The binder covers a patch of the bacterial ribosomal silencing factor RsfS that spans its C-terminal helices, a neighboring loop and several strands.

Target sequence: MLPGILPGGITLQYSGVSVKIETEQKLEIVQRLLVAKKADEIEVIDLRGRTLIADYFVVCSGTSNTHIKAIADGLIAEGKDEGLKKDRVEGYAQACWVLVDYGDVVVHIFAREEREYYDIESLWKATVAKLEIRE

Starting binder: MKEEFRKFLKELKKYLDEETAEEVEKVAEELEVFIEVVEEKVKDEKAKEKLFEAVMDFFLSQVVKIVKKLDKKRNN

Predicted starting complex, target first:
């Protein structure tokens, strides 16, 4: 429920009620929807306090171009029904690496071959380690 | 790739006000570290090119968000 401009809106500001979905709720919705769409090997990379880029990356695999598109479609449509607001989608047409960006949660849906080839999990883990050393 | 990113950033900042450029720089600094990791660990040139494309796409999306955020702040 997003009650910020409806009756009683002033009171809701004092209670600390957010008119947006919190990062952890967003992550829970994303994970649940990915499971429901039978995404494989769902991995959550926790970036909180380690980078400005996002709080979480969620990485998973589909078994075919059709499956990858179905995961993305389901995530986007059902996520919207649950209050998620996407910023952008990349790579949908080729369906080898689809990115669905929810701001602080970024979802990566790969064909398995592309996931192994790019290995963004390892690259980002190395990146945040480097950022922590510099800081 | 890092040099190319820096050249792009330098050109882009010419079109941004100081506040926007400052926020963009913070994101850019972190993405430069990612580019360094890619250059260090990824051997395949085609993979590096694709990862760099992804970095550029992500960076530009962040610039758009920063601009929109600051425009809303100023329109009041």
């Amino acid at each position: 429920m997003l009650p910020g401009i409806l009756p009683g809106g002033i009171t809701l500001q004092y209670s600390g009620v957010s008119v947006k979905i919190e990062t952890e709720q967003k992550l829970e919705i994303v994970q649940r929807l990915l499971v429901a769409k039978k995404a494989d090997e769902i991995e959550v990379i926790d970036l909180r306090g380690r980078t400005l880029i996002a709080d979480y990356f969620v990485v998973c695999s589909g078994t075919s171009n059709t499956h990858i598109k179905a995961i993305a479609d389901g995530l986007i449509a059902e996520g919207k029904d649950e209050g998620l607001k996407k910023d952008r989608v990349e790579g949908y047409a080729q369906a080898c690496w689809v990115l669905v960006d929810y701001g602080d949660v970024v979802v990566h849906i790969f064909a398995r071959e592309e996931r192994e080839y790019y290995d963004i999990e390892s690259l980002w883990k190395a990146t945040v380690a480097k950022l922590e050393i510099r800081e | 790739m890092k040099e190319e990113f820096r050249k792009f950033l330098k050109e882009l900042k010419k079109y941004l006000d100081e506040e926007t450029a400052e926020e963009v720089e913070k994101v850019a600094e972190e993405l430069e570290v990612f580019i360094e990791v890619v250059e260090e660990k990824v051997k395949d040139e085609k993979a590096k090119e694709k990862l760099f494309e992804a970095v550029m796409d992500f960076f530009l999306s962040q610039v758009v968000k920063i601009v929109k955020k600051l425009d809303k702040k100023r329109n009041n």

The binder's second helix lies along target L123, W124, T127 and K130 and reaches the loop at T51 to I53. Its third helix runs from target Y117 and Y118 past W97 toward R88 and D101. No affinity has been measured here: every structure and outcome is a prediction.

Each round alters the parent, the best design so far. Substitutions always refer to the binder.

## Round 1: Q62→E

Q62→E is computed to be favorable. The glutamine only grazes target D101, and the glutamate puts a negative charge near that aspartate, so the contacts do not explain the gain. This variant becomes the parent.

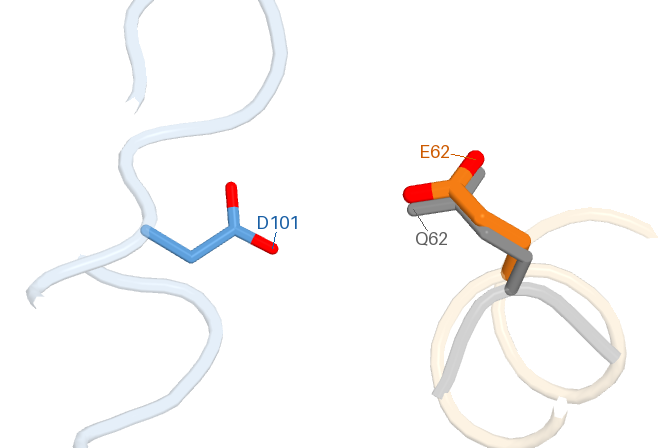
Q62→E beside target D101, with the old side chain gray, the new one orange and target residues blue. Dashes in these pictures mark polar contacts in a single prediction; some don't hold up in repeat predictions, and the text doesn't count them.

## Round 2: V33→W

V33→W ranks far lower than the parent. The valine nestles among target T127, K130, L131 and R134, whereas the tryptophan variant cannot be placed reliably. The indole ring is probably too large for this space.

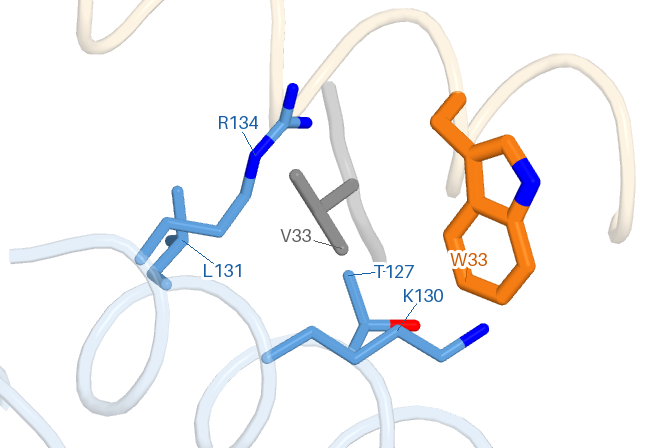
V33→W with target T127, K130, L131 and R134.

## Round 3: E30→K/L31→Q/E40→K/A47→L

E30→K/L31→Q/E40→K/A47→L comes out far behind in the prediction, with an uncertain binding position. In the parent, E30 hydrogen-bonds to target T51 and the L52 backbone, L31 touches I53 and W124, E40 pairs with K130, and A47 rests against Y117 and Y118. Reversing two charges and making a greasy contact polar could each hurt, but their effects cannot be separated.

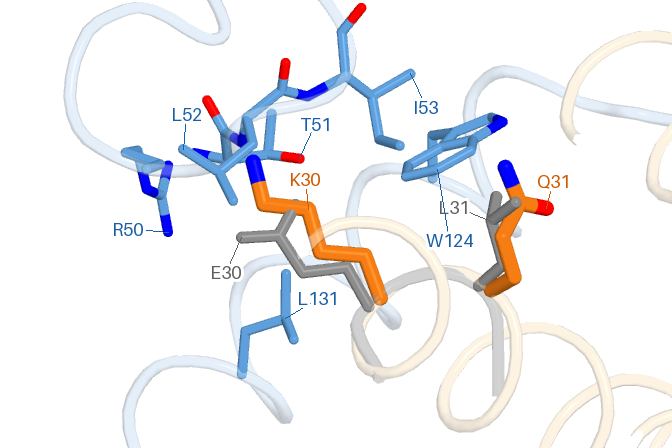
E30→K/L31→Q overlaid on the parent's pose, near target T51, L52, I53 and W124.

## Round 4: F58→Y

F58→Y scores about level with the parent. The ring still meets target I53, and the added hydroxyl hydrogen-bonds to that residue's backbone. The bond may only repay the cost of taking the hydroxyl out of water. The parent stays.

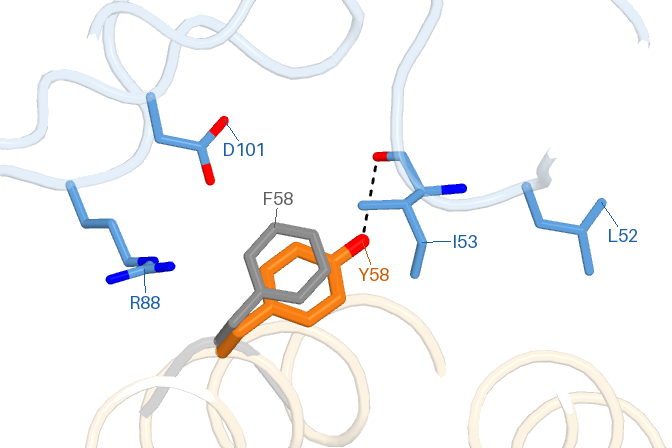
F58→Y with target L52, I53, R88 and D101.

## Round 5: E36→Y

E36→Y is computed to be strongly unfavorable. The glutamate forms salt bridges with both target K130 and R134, while tyrosine merely leans against K130. This single substitution suggests that the negative charge matters beside these two basic residues.

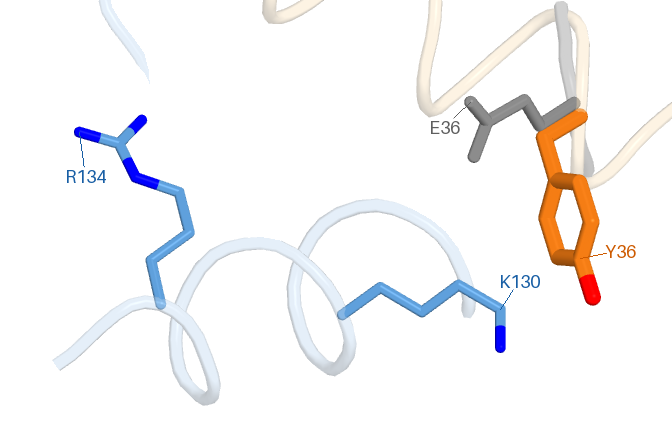
E36→Y with target K130 and R134.

## Round 6: D44→E

D44→E leaves the ranking essentially unchanged. Both acids touch target Y117 and hydrogen-bond to it, so this binder loop seems able to absorb an extra methylene. The parent keeps D44.

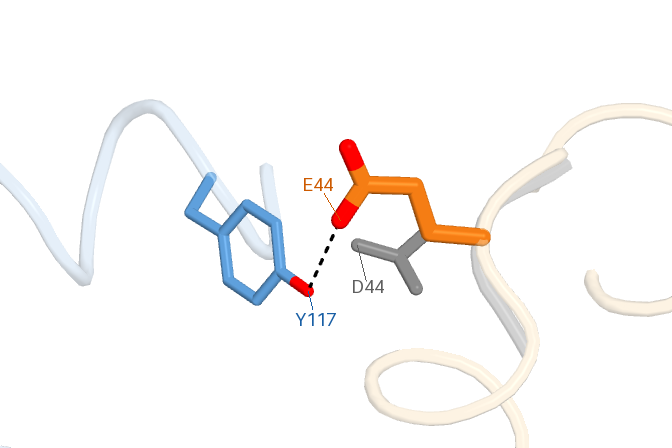
D44→E beside target Y117.

## Round 7: E36→K/A47→T/L51→D/E62→H

E36→K/A47→T/L51→D/E62→H scores far below the parent, and no dependable complex emerges. Lysine replaces the acid that pairs with target K130 and R134, and aspartate replaces a leucine tucked among target W97, Y118 and L123. Charge repulsion and a buried acid are plausible causes, though the changes near target Y117 and D101 may contribute.

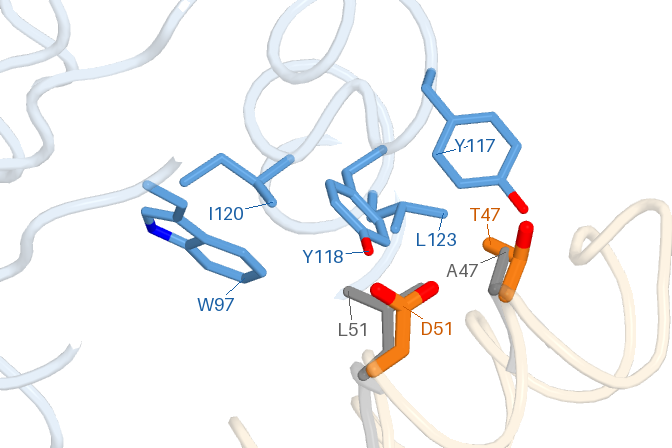
L51→D/A47→T superimposed on the parent's pose, near target W97, Y117, Y118 and L123.

## Round 8: E30→D/F34→E/E36→R

E30→D/F34→E/E36→R ranks much lower, and the binder's placement is unresolved. The parent's F34 covers target L123, W124 and T127, a largely nonpolar surface ill suited to glutamate. The variant also shortens the side chain that reaches target T51 and reverses the charge facing K130 and R134. Any of these could be responsible.

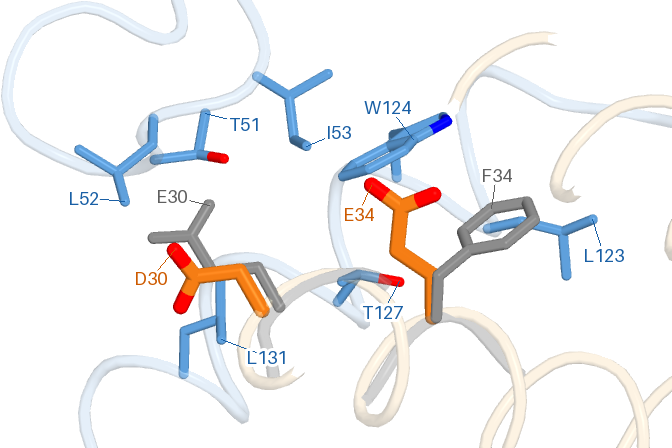
E30→D/F34→E overlaid on the parent's pose, near target T51, L52, L123, W124 and T127.

## Round 9: K41→R/D44→Q/K65→Y

With K41→R/D44→Q/K65→Y, the prediction puts the design far behind and settles on no trustworthy arrangement. The parent's K41 touches target L123 and A126, D44 bonds to Y117, and K65 forms salt bridges with D87 and D101. Tyrosine cannot supply that positive charge, making it a reasonable but unproven suspect.

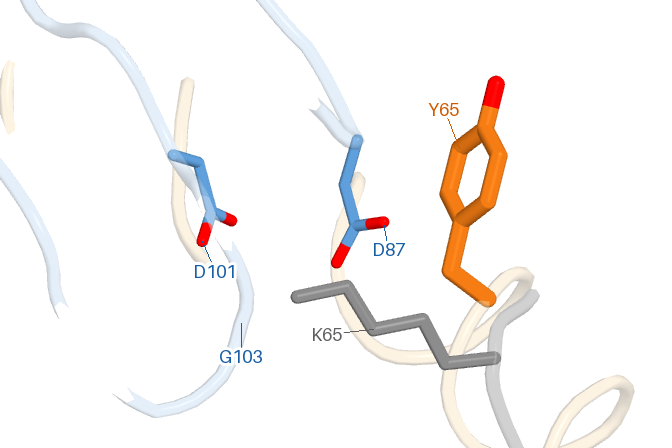
K65→Y mapped onto the parent's pose, with target D87, D101 and G103.

## Round 10: K41→R

K41→R alone ranks roughly even with the parent and is not adopted. Arginine retains the contact with target L123 and gives up A126. That tolerance points toward position 44, position 65 or the combination as the trouble in round 9.

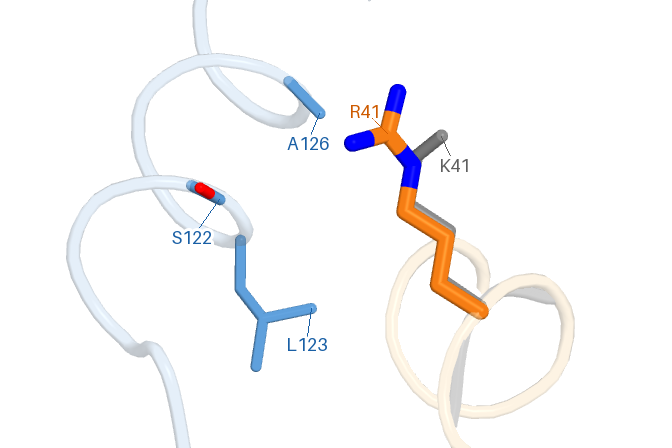
K41→R with target S122, L123 and A126.

## Round 11: E30→Q/F34→Q/E40→M

E30→Q/F34→Q/E40→M is computed to be highly unfavorable, leaving the binding geometry in doubt. It neutralizes the acid at the target's T51 loop, removes the ring lying against W124 and eliminates a partner for K130. As in round 8, a polar residue at position 34 accompanies a large drop, but again other substitutions come with it.

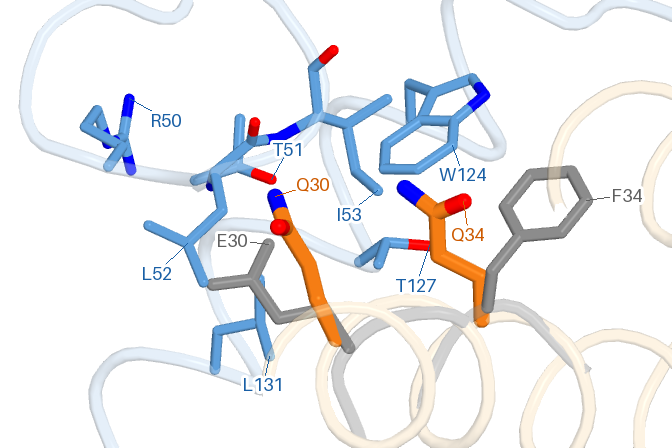
E30→Q/F34→Q superimposed on the parent's pose, near target T51, L52, W124 and T127.

## Round 12: L31→F/A54→R/F58→Y

L31→F/A54→R/F58→Y comes out ahead in the prediction. F31 keeps the leucine's contacts with target I53 and W124. Where alanine scarcely reaches target W97, R54 lies against it and hydrogen-bonds to its backbone. Y58 extends the ring's contacts from target I53 to F57 and R88.

Since F58→Y alone made no clear difference, the gain probably needs at least one of the other two substitutions. All three carry forward.

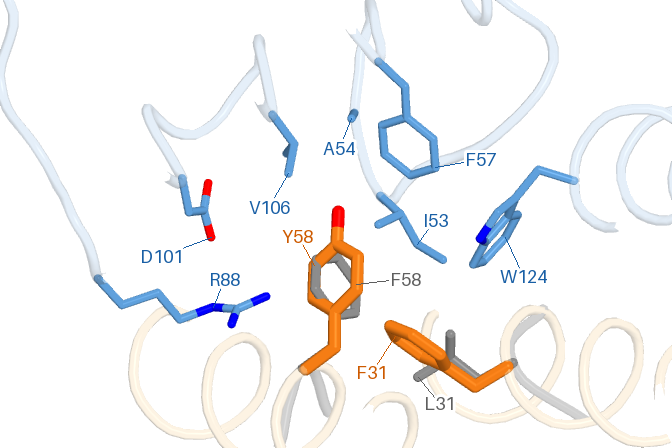
F58→Y/L31→F with target I53, F57, R88 and W124.

## Round 13: V33→T/D44→E/A47→K

V33→T/D44→E/A47→K scores well below the new parent, a large drop. T33 keeps valine's other neighbors and hydrogen-bonds to target R134. However, E44 loses its hold on target Y117, and K47 only brushes that residue, without alanine's backbone hydrogen bond or its contact with Y118.

The binder shifts, gaining contacts through V38, R54 and V55 while F31 leaves target I53 and K50 leaves Y118. The weakened grip around Y117 may underlie this movement.

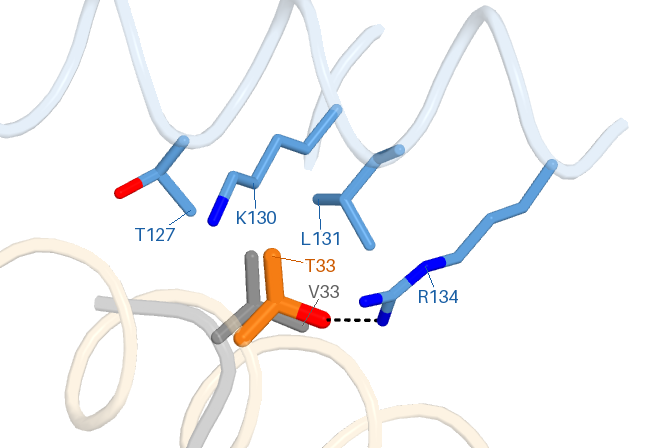
V33→T with target T127, K130, L131 and R134.

## Round 14: E32→A/V33→T/A47→K/D57→N

E32→A/V33→T/A47→K/D57→N ranks higher than the parent. T33 again bonds to target R134. This time K47 preserves alanine's contacts with target Y117 and Y118 and adds a hydrogen bond to the Y117 backbone. Position 32 stays clear of the target before and after.

N57 hydrogen-bonds to target E90, where aspartate had placed one acid beside another. Binder R54 also gains a salt bridge to E90, and Y58 bonds to the I53 backbone, although E30 loses its bond to T51. Relieving repulsion is a plausible benefit, but no substitution is isolated. Evidently T33 and K47 can work in the right context, and all four changes join the parent.

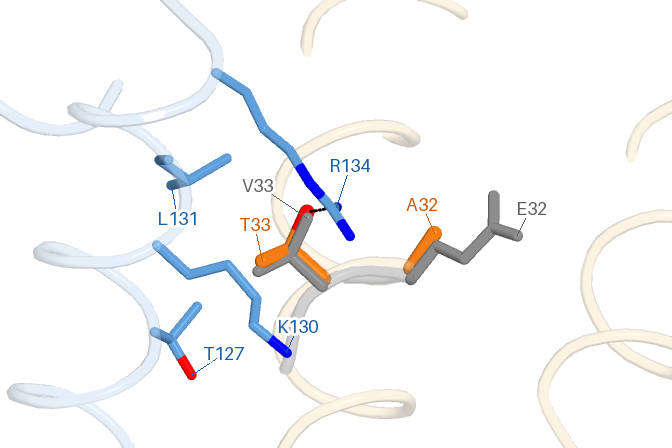
V33→T/E32→A with target T127, K130, L131 and R134.

## Round 15: K2→I/E30→T/L51→F/S61→P

K2→I/E30→T/L51→F/S61→P falls far behind in the prediction. Position 2 remains away from the interface. T30 bonds to target T51 but lacks glutamate's bond to the L52 backbone, while F51 adds target I120 to leucine's contacts. P61 loses serine's hydrogen bond to target R88, and proline may also distort the helix. Elsewhere some contacts appear, but binder F31 loses target W124. The cause cannot be assigned to one change.

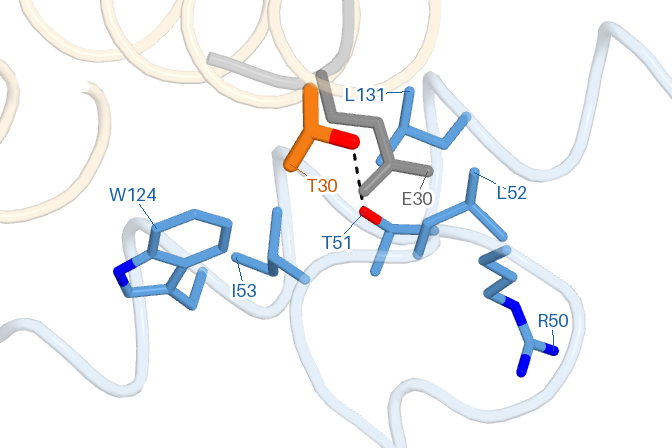
E30→T with target T51, L52, I53, W124 and L131.

## Round 16: D44→E

D44→E, now in a parent containing K47, is computed to be about neutral. Glutamate keeps the contact and hydrogen bond with target Y117, though the K47 backbone loses its own bond there and binder E53 approaches the like-charged target E90. The parent stands. T33, E44 and K47 coexist here, so the drop in round 13 appears to depend on the surrounding sequence.

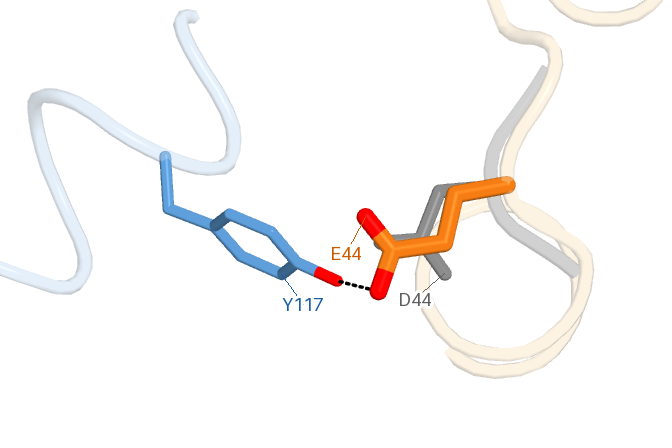
D44→E beside target Y117.

## The resulting design

The best design comes from round 14 and carries L31→F/E32→A/V33→T/A47→K/A54→R/D57→N/F58→Y/Q62→E. It ranks far higher than the start, with a confidently predicted interface.

Final binder: MKEEFRKFLKELKKYLDEETAEEVEKVAEEFATFIEVVEEKVKDEKKKEKLFERVMNYFLSEVVKIVKKLDKKRNN

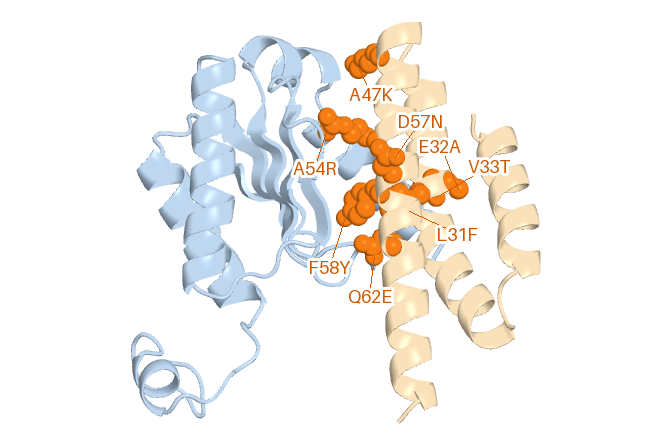
The final complex, with the target pale blue, the binder pale orange and side chains that differ from the start as orange spheres.

## What RsfS wants from a binder

The predictions favor a nonpolar center, with binder F31, F34, V37 and L51 covering target I53, W97, Y118, L123 and W124. Position 33 suits a compact valine or threonine.

Around that center, they favor complementary charges: binder E36 facing target K130 and R134, E40 facing K130, and K65 facing D87 and D101. Near target E90, the best design pairs R54 with a neutral N57. Hydrogen bonds run from binder E30 and Y58 to the target's L52 and I53 backbone, from S61 to R88, and from D44 and K47 to Y117. Position 44 generally accepts either acid, and position 41 accepts lysine or arginine. E62 is favored for reasons its contacts leave unclear.

The clearest things to avoid, each seen in a single substitution, are tryptophan at 33 and trading the acid at 36 for tyrosine. Polar residues at 31, 34 or 51, replacements of E30, E40 or K65, and proline at 61 also look unfavorable in the predictions, though that evidence comes only from combined changes.